The target is an acyl carrier protein from Micromonospora, possibly one domain of a larger chain.

Target sequence: MPEHPTHPLLTVANFVEVFETCYRSVTRIDRSVAPTDRLQDLRIDSLHLMEILVALEEHYRIRLVDNEEVARVESVSELHHLVAQQLDERAEAA

Starting nanobody: QVQLQESGGGLVQAGGSLRLSCAASGNTSSIFVIGWYRQAPGKEREFVAAISRKDNTNYADSVKGRFTISRDNAKNTVYLQMNSLKPEDTAVYYCASDTLGYWGQGTQVTVSS

Structure prediction before any mutation:
């Protein structure tokens, strides 16, 4: 049987909408973000990245900042994947 | 905080149509995606359709071509237009936001043969 998406409300396109909002709020830079964009190429320092992660934690009610897997995330799409995993874990714990 | 309220369910004959509404209130600026799930007796809850703030839509394969999701930003309301209804569409329909912490009470849809 084909595997169903874990969070059909959280497509990569929908995640990018949230990420852009957080990015704009933190950096005040108004730019489009693509899923393939590397985090290092978004003109952010480590403080900006931390603030974006906190904003994402608040939106999705998940843990990201203390997650060891965050260090392996290089792109926006990889961050989407980690967020989806955390939402799965949150839903199972509920 | 966000509140979602479903309405529009009811009894309809096979082949008929219904339109469900999901009205959002509270801190609606924090909502990027609203979607519908359904649960029939004895079955697991399944995804039906979703729509984003930028009108990106996605549908479960079982409803493609029959159901249409849309939204009215002025009313903070998402609609699910259900056409060509079949008895297997009978379920309680729930709306949910992308924060996924909330499932409303649901609205019953019953499709008679």
């Amino acid at each position: 049987m084909p595997e169903h998406p874990t969070h059909p409300l959280l497509t990569v396109a929908n995640f990018v909408e949230v990420f852009e909002t957080c990015y704009r709020s933190v950096t005040r830079i108004d730019r489009s973000v693509a899923p393939t964009d590397r985090l290092q190429d978004l003109r952010i320092d480590s403080l900006h990245l931390m603030e974006i992660l906190v904003a994402l934690e608040e939106h999705y009610r998940i843990r990201l900042v203390d997650n060891e897997e965050v260090a392996r995330v290089e792109s926006v799409s990889e961050l989407h994947h980690l967020v989806a995993q955390q939402l799965d874990e949150r839903a199972e714990a509920a | 905080q966000v509140q979602l309220q479903e309405s529009g369910g009811g009894l309809v004959q096979a082949g008929g149509s219904l339109r469900l509404s999901c009205a959002a209130s509270g801190n609606t600026s924090s909502i990027f995606v609203i979607g519908w799930y359904r649960q029939a007796p004895g079955k697991e809850r399944e995804f039906v359709a979703a729509i984003s703030r930028k009108d990106n839509t996605n549908y479960a394969d079982s409803v493609k071509g029959r159901f249409t999701i849309s939204r009215d930003n002025a009313k903070n309301t998402v609609y699910l237009q259900m056409n060509s209804l079949k008895p297997e569409d009978t379920a309680v329909y729930y709306c949910a936001s992308d924060t996924l912490g909330y499932w409303g009470q649901g609205t019953q849809v019953t499709v008679s043969s």

Each chain is numbered sequentially, without an antibody numbering scheme. The site combines a loop near the target's N-terminus (His7 to Thr11) with a helical face bearing Asn14, Glu17, Val18, Glu20 and Thr21, and extends to His59, Tyr60, Arg61 and Arg90. All structures and effects on binding described here are computed, and none is measured.

In the starting nanobody, framework residues Tyr37 and Phe47 rest on the target's loop, CDR1 lies against the helical face, CDR2 meets the glutamates, and CDR3 reaches His59 and Arg90. This is the first working design. Every change is made in the nanobody, and each mutant is compared with the working design, the best so far.

What happens with Gly35Met in CDR1 and Lys54Tyr in CDR2? The pair is predicted to weaken binding greatly, and no reliable pose emerges. Gly35 only grazes the target's Leu9, while Lys54 forms a salt bridge with its Glu20. Methionine may crowd the interface and tyrosine cannot supply the charge, but their effects are not separable.

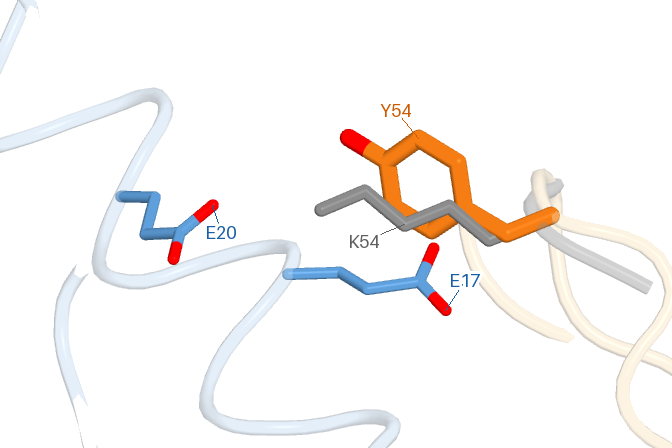
Lys54Tyr laid onto the earlier pose near target Glu17 and Glu20, with the old side chain gray, the new one orange and target residues blue. Here and below, any dashes link polar atoms that lie close in one sampled model; the text goes by what most predictions agree on, which may be fewer bonds.

How do Val33Ile and Gly35Ala in CDR1 fare alongside Arg53Asn in CDR2? The calculation strongly disfavors them and cannot place the mutant with confidence. Val33 packs against the target's Leu9 and Asn14, whereas the other two residues make only glancing contact. Even small additions of bulk may be hard to accommodate here.

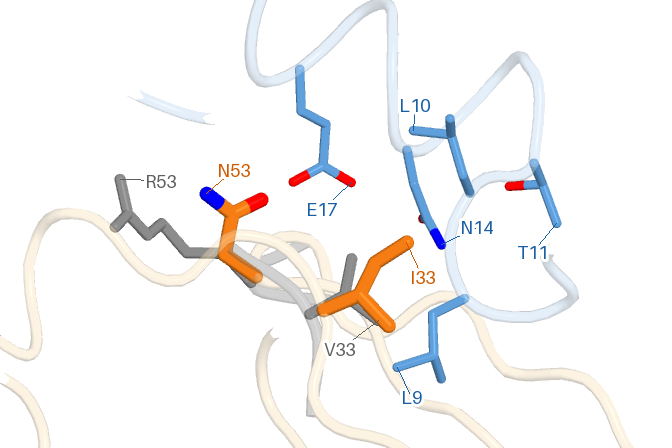
Val33Ile and Arg53Asn laid onto the earlier pose near target Leu9, Asn14 and Glu17.

What about Lys54Arg with Gly101Val in CDR3? These are predicted to strengthen binding, and both enter the working design. Arg54 keeps the salt bridge to the target's Glu20 and adds a backbone hydrogen bond with Glu17. Val101 packs on the target's Arg61, which glycine hardly reached. Nanobody Phe47 and Thr99 also gain packing, on target Leu9 and Tyr60 respectively. Either change could be responsible.

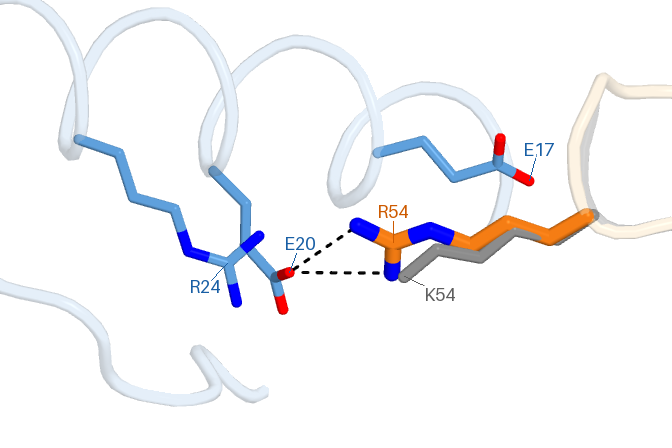
Lys54Arg with target Glu17, Glu20 and Arg24.

What follows from Val33Tyr and, in CDR3, Asp98Leu? Affinity is expected to fall sharply, with no dependable model of the complex. Tyrosine puts a large ring where valine meets the target's Leu9 and Asn14, and leucine cannot reproduce Asp98's hydrogen bond to the target's His59. Both are plausible costs.

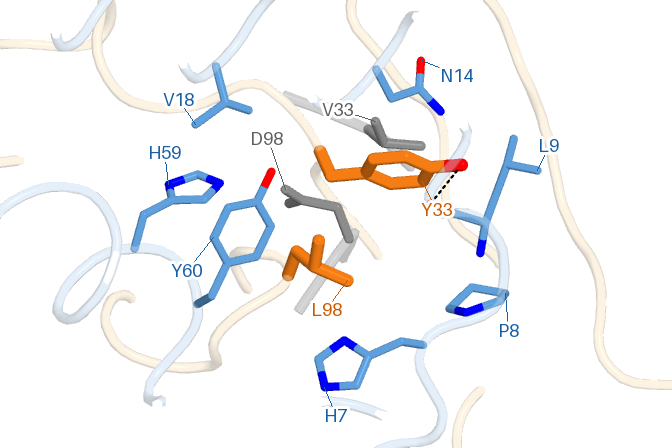
Val33Tyr and Asp98Leu with target Leu9, Asn14, Val18 and His59.

How does Gly35His perform with Asp98Ser? This mutant is predicted to impair binding severely, and its pose is uncertain. Histidine adds a ring near the target's Leu9 where there was no side chain. Serine can hydrogen bond but, being shorter and uncharged, may not replace aspartate at the target's His59.

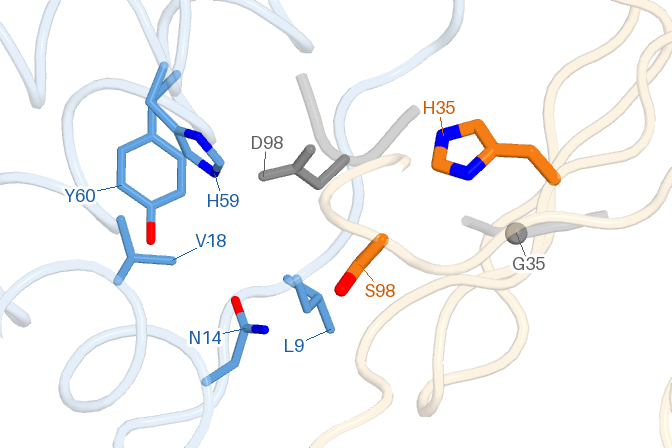
Asp98Ser and Gly35His with target Leu9, Asn14 and His59.

What is the effect of Asn58His in CDR2 and Leu100Pro in CDR3? The modelled interface deteriorates so far that no pose can be trusted. In the working design, Asn58 hydrogen bonds to the backbone of the target's Pro8, and Leu100 packs on its His7. Histidine may miss that bond's geometry, and proline may distort CDR3.

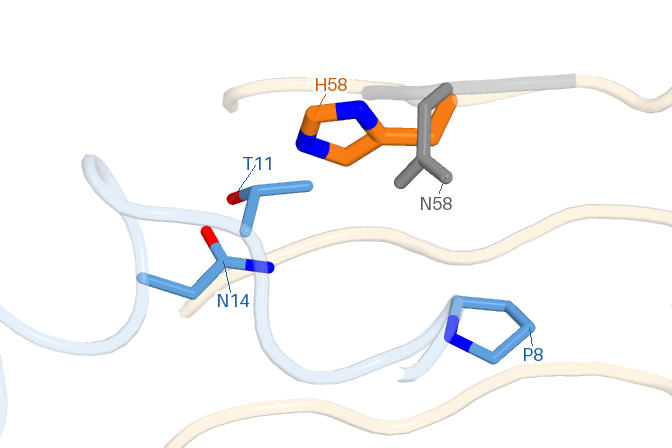
Asn58His laid onto the earlier pose near target Pro8, Thr11 and Asn14.

How do Val33Ala and Leu100Ile compare? They are expected to reduce affinity greatly, again leaving no credible pose. Alanine offers less surface to the target's Leu9 and Asn14, while isoleucine moves a branch next to the backbone of the residue facing its His7. Either shift in shape could matter.

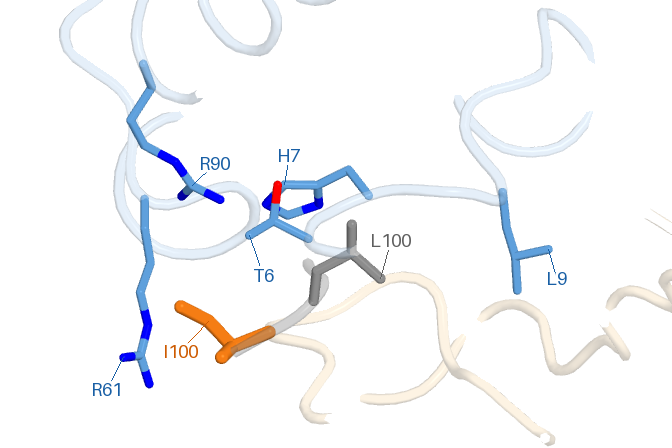
Leu100Ile with target His7, Leu9 and Arg90.

What does Val33Leu do alone? It is strongly disfavored by the calculation, which finds no convincing pose. Here the loss belongs to one position. Leucine is also hydrophobic, but longer and differently branched, which suggests that the space by the target's Leu9 and Asn14 selects for valine's shape.

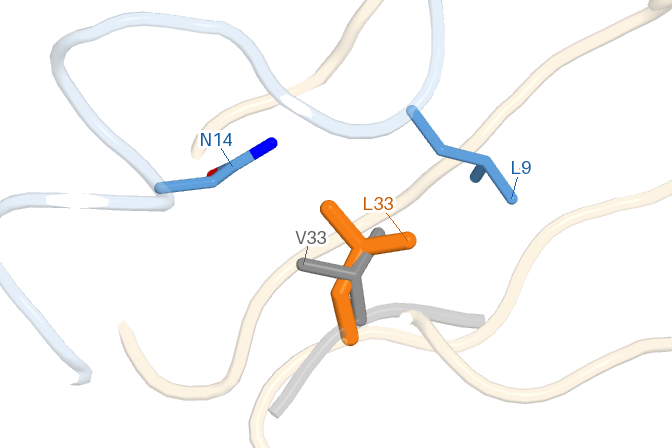
Val33Leu with target Leu9 and Asn14.

What if Arg54Lys is combined with Thr99Asp in CDR3? Binding is predicted to weaken. Lys54 retains arginine's contacts with the target's Glu17 and Glu20, though it lies near the like-charged Arg24. Asp99 gains a salt bridge to the target's Arg61 but gives up threonine's packing on His59 and Tyr60. The new charge pair apparently does not repay the combined costs.

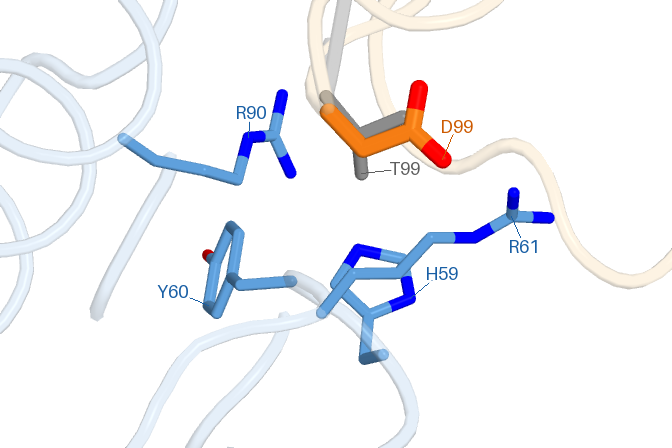
Thr99Asp with target His59, Tyr60, Arg61 and Arg90.

And Thr99Asn by itself? The modelled interface improves, so Asn99 joins the working design. It preserves the packing on the target's Tyr60 and the backbone hydrogen bond with Arg90, and trades packing on His59 for a hydrogen bond to that residue's backbone. The amide's ability to donate to a carbonyl probably explains the gain.

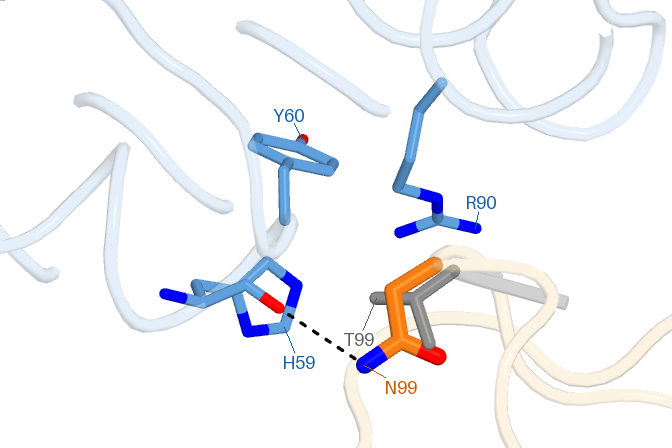
Thr99Asn with target His59, Tyr60 and Arg90.

What comes of Phe32Tyr in CDR1 with Ala96Val in CDR3? Predicted binding is essentially unchanged, and neither is kept. Tyr32 covers the target's Val18, Thr21 and His59 as phenylalanine does, with no new bond from its hydroxyl. Val96 makes fuller contact with the target's Leu9, without a net benefit.

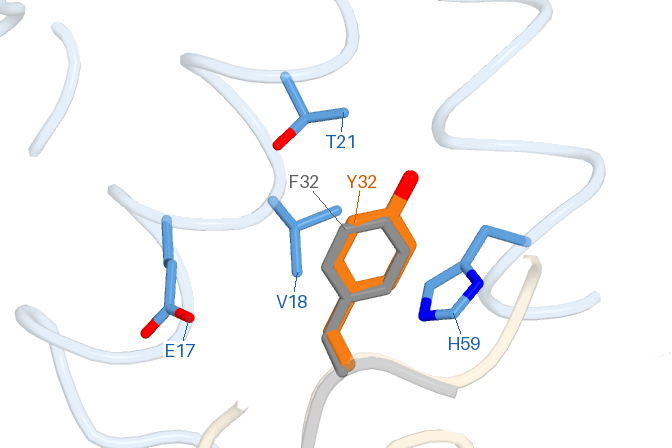
Phe32Tyr with target Glu17, Val18, Thr21 and His59.

How does the nanobody respond to Arg54Leu and Leu100Phe? The changes are expected to reduce affinity. Leu54 maintains the contacts with the target's Glu17 but loses the salt bridge to Glu20. Phe100 packs on the target's His7 and Leu9, as leucine does in the current model. The missing charge is the likelier cause.

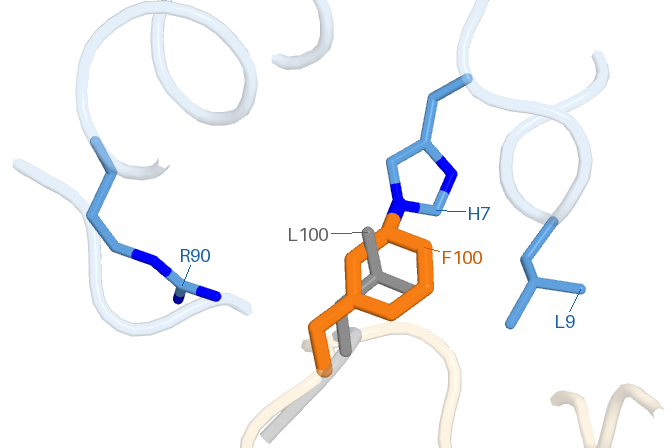
Leu100Phe with target His7, Leu9 and Arg90.

What does Asn99Asp do on its own? It is predicted to impair binding. The contacts with the target's Tyr60 and Arg90 remain, but the hydrogen bond to the His59 backbone disappears. Aspartate has nearly asparagine's shape yet cannot donate that bond, which supports the inference that a donor matters here.

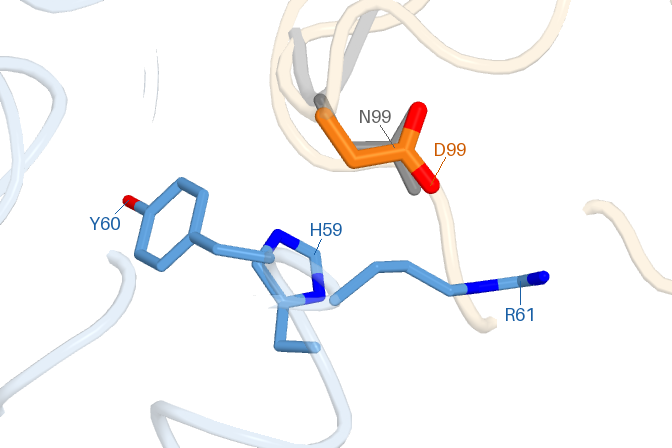
Asn99Asp with target His59, Tyr60 and Arg61.

What results from Thr28Val in CDR1, Thr57Ile in CDR2 and Leu100Gly? The calculation favors this mutant, and all three changes are carried forward. Positions 28 and 57 make no lasting contact with the target before or after. Gly100 abandons the packing on the target's His7 and Leu9 and merely brushes Arg90. The contacts do not explain the gain.

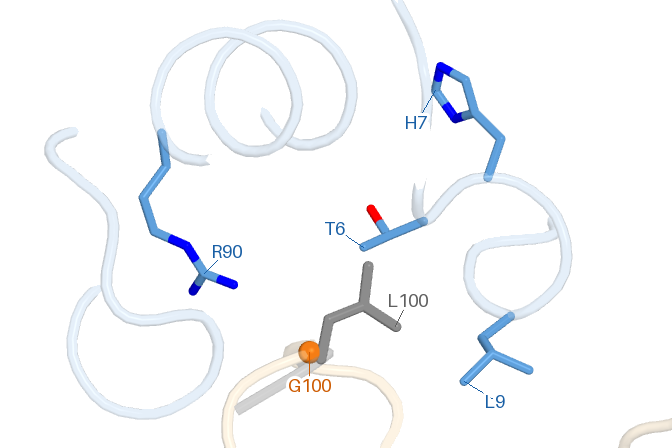
Leu100Gly with target His7, Leu9 and Arg90.

How do Arg54Lys, Gly100Ser and the CDR3 change Tyr102Asp fare together? They are predicted to weaken binding substantially. Lys54 keeps the salt bridge to the target's Glu20, but nanobody positions 53 and 54 both lose backbone hydrogen bonds with Glu17. Ser100, like glycine, scarcely meets the target. Asp102 loses tyrosine's hydrogen bond to the target's Arg61 and, despite its opposite charge, forms no salt bridge. Nanobody Asn99 also loses its bond to target His59 and its packing on Tyr60. Some new packing elsewhere evidently fails to compensate.

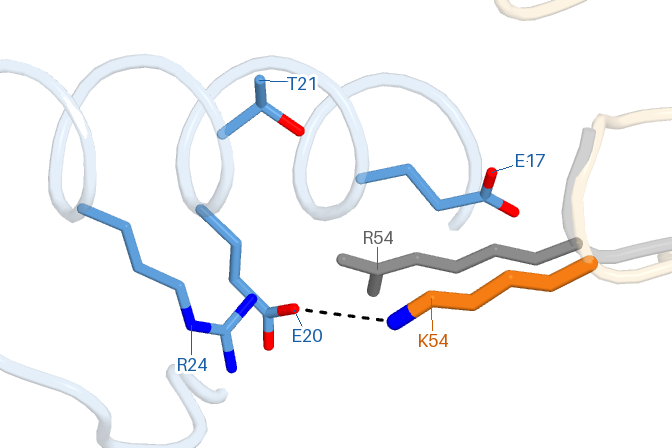
Arg54Lys with target Glu17, Glu20, Thr21 and Arg24.

What about Ser30Thr and Phe32Ile, both in CDR1? These are expected to enhance affinity and pass into the working design. Thr30 makes a backbone hydrogen bond with the target's His59, which serine only skims. Ile32 keeps the packing on the target's Val18, Thr21 and His59 and adds Glu17, while nanobody Asp98 now packs on His59 too. The smaller, branched side chain may let the loop settle closer, though neither change is tested alone.

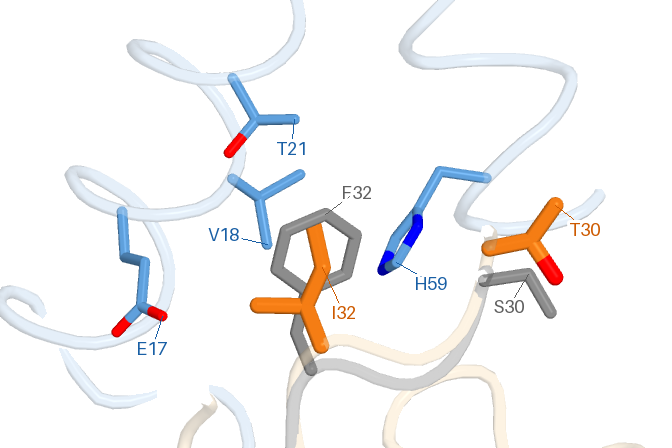
Phe32Ile and Ser30Thr with target Glu17, Val18, Thr21 and His59.

What happens when Thr30Ser accompanies Gly100Tyr? Binding is predicted to improve, and this mutant becomes the working design. Tyr100 packs on the target's His7 and Leu9 and hydrogen bonds to the Leu9 backbone, an option phenylalanine's side chain lacks. That probably outweighs the loss of position 30's bond to target His59 and of nanobody Val33's packing on Leu9.

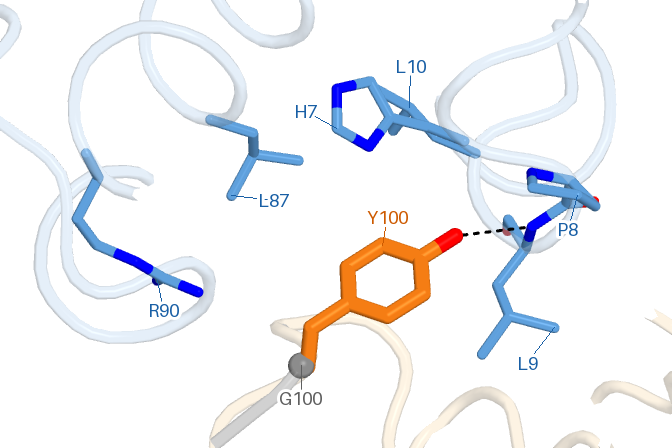
Gly100Tyr with target His7, Pro8, Leu9 and Arg90.

What is the effect of Ile32Met, Asp98Asn and Tyr100Val? The modelled interface deteriorates drastically, leaving no reliable pose. Flexible methionine replaces a compact residue on the target's helical face, asparagine removes the charge beside its His59, and valine cannot make tyrosine's bond to its Leu9 backbone. The loss cannot be assigned to any one of them.

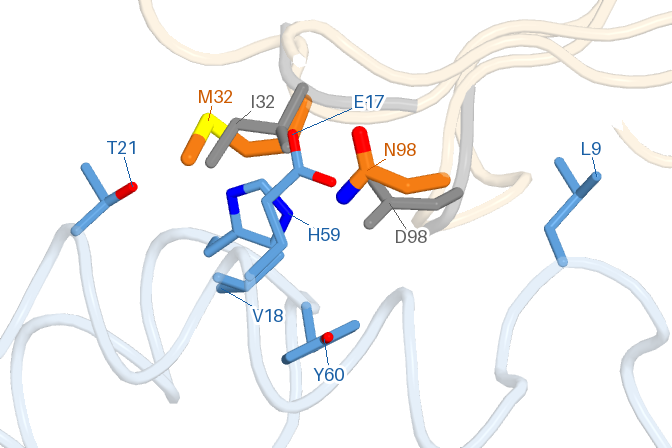
Ile32Met and Asp98Asn with target Glu17, Val18, Thr21 and His59.

How do Ser52Gln and Arg53Lys in CDR2 perform? They are expected to reduce affinity sharply, and the mutant cannot be positioned confidently. Both original residues hydrogen bond with the target's Glu17, Arg53 through a backbone contact. Lysine could in principle keep that contact, so glutamine's extra length is the more likely problem.

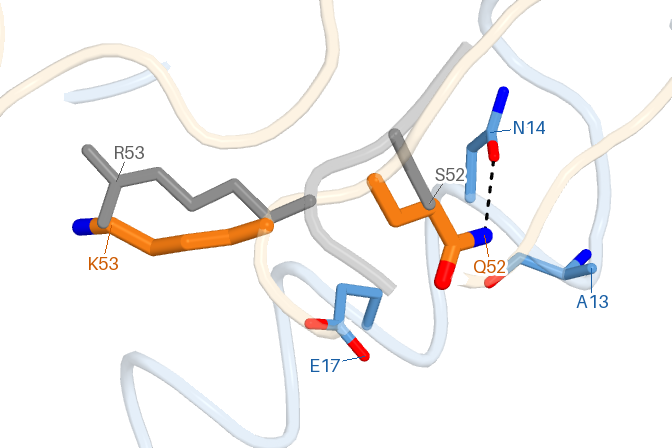
Ser52Gln and Arg53Lys with target Ala13, Asn14 and Glu17.

The best design overall is the one produced by Thr30Ser and Gly100Tyr. It differs from the start by Thr28Val, Phe32Ile, Lys54Arg, Thr57Ile, Thr99Asn, Leu100Tyr and Gly101Val. It is predicted to bind far better than the starting nanobody, and its interface is modelled with confidence.

Final sequence: QVQLQESGGGLVQAGGSLRLSCAASGNVSSIIVIGWYRQAPGKEREFVAAISRRDNINYADSVKGRFTISRDNAKNTVYLQMNSLKPEDTAVYYCASDNYVYWGQGTQVTVSS

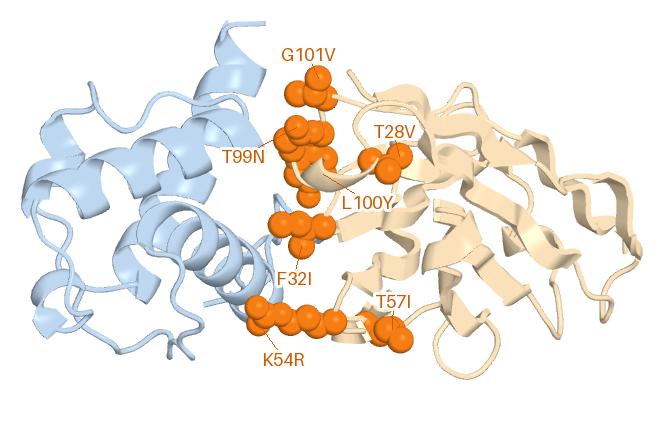
The final complex, with the target pale blue, the nanobody pale orange and side chains that differ from the start as orange spheres.

On the target's helical face, the predictions favor compact hydrophobic residues, Ile32 and Val33, beside a polar CDR2. There Ser52, Arg53, Arg54 and Asn56 hydrogen bond with the target's Glu17, and the positive charge at 54 pairs with its Glu20. The target's N-terminal loop takes aromatic packing from Tyr37, Phe47 and Tyr100, with Asn58 and Tyr100 bonding to its backbone. Around the target's His59, Tyr60 and Arg61, the favored CDR3 offers Asp98, a neutral donor in Asn99, packing from Val101 and a hydrogen bond from Tyr102.

The clearest changes to avoid are leucine at 33 and aspartate at 99, each disfavored on its own. Enlarging Gly35 or Ser52, replacing Asp98, Asn58 or Tyr102, and removing the charge at 54 also look risky, although those predictions come only from combined changes.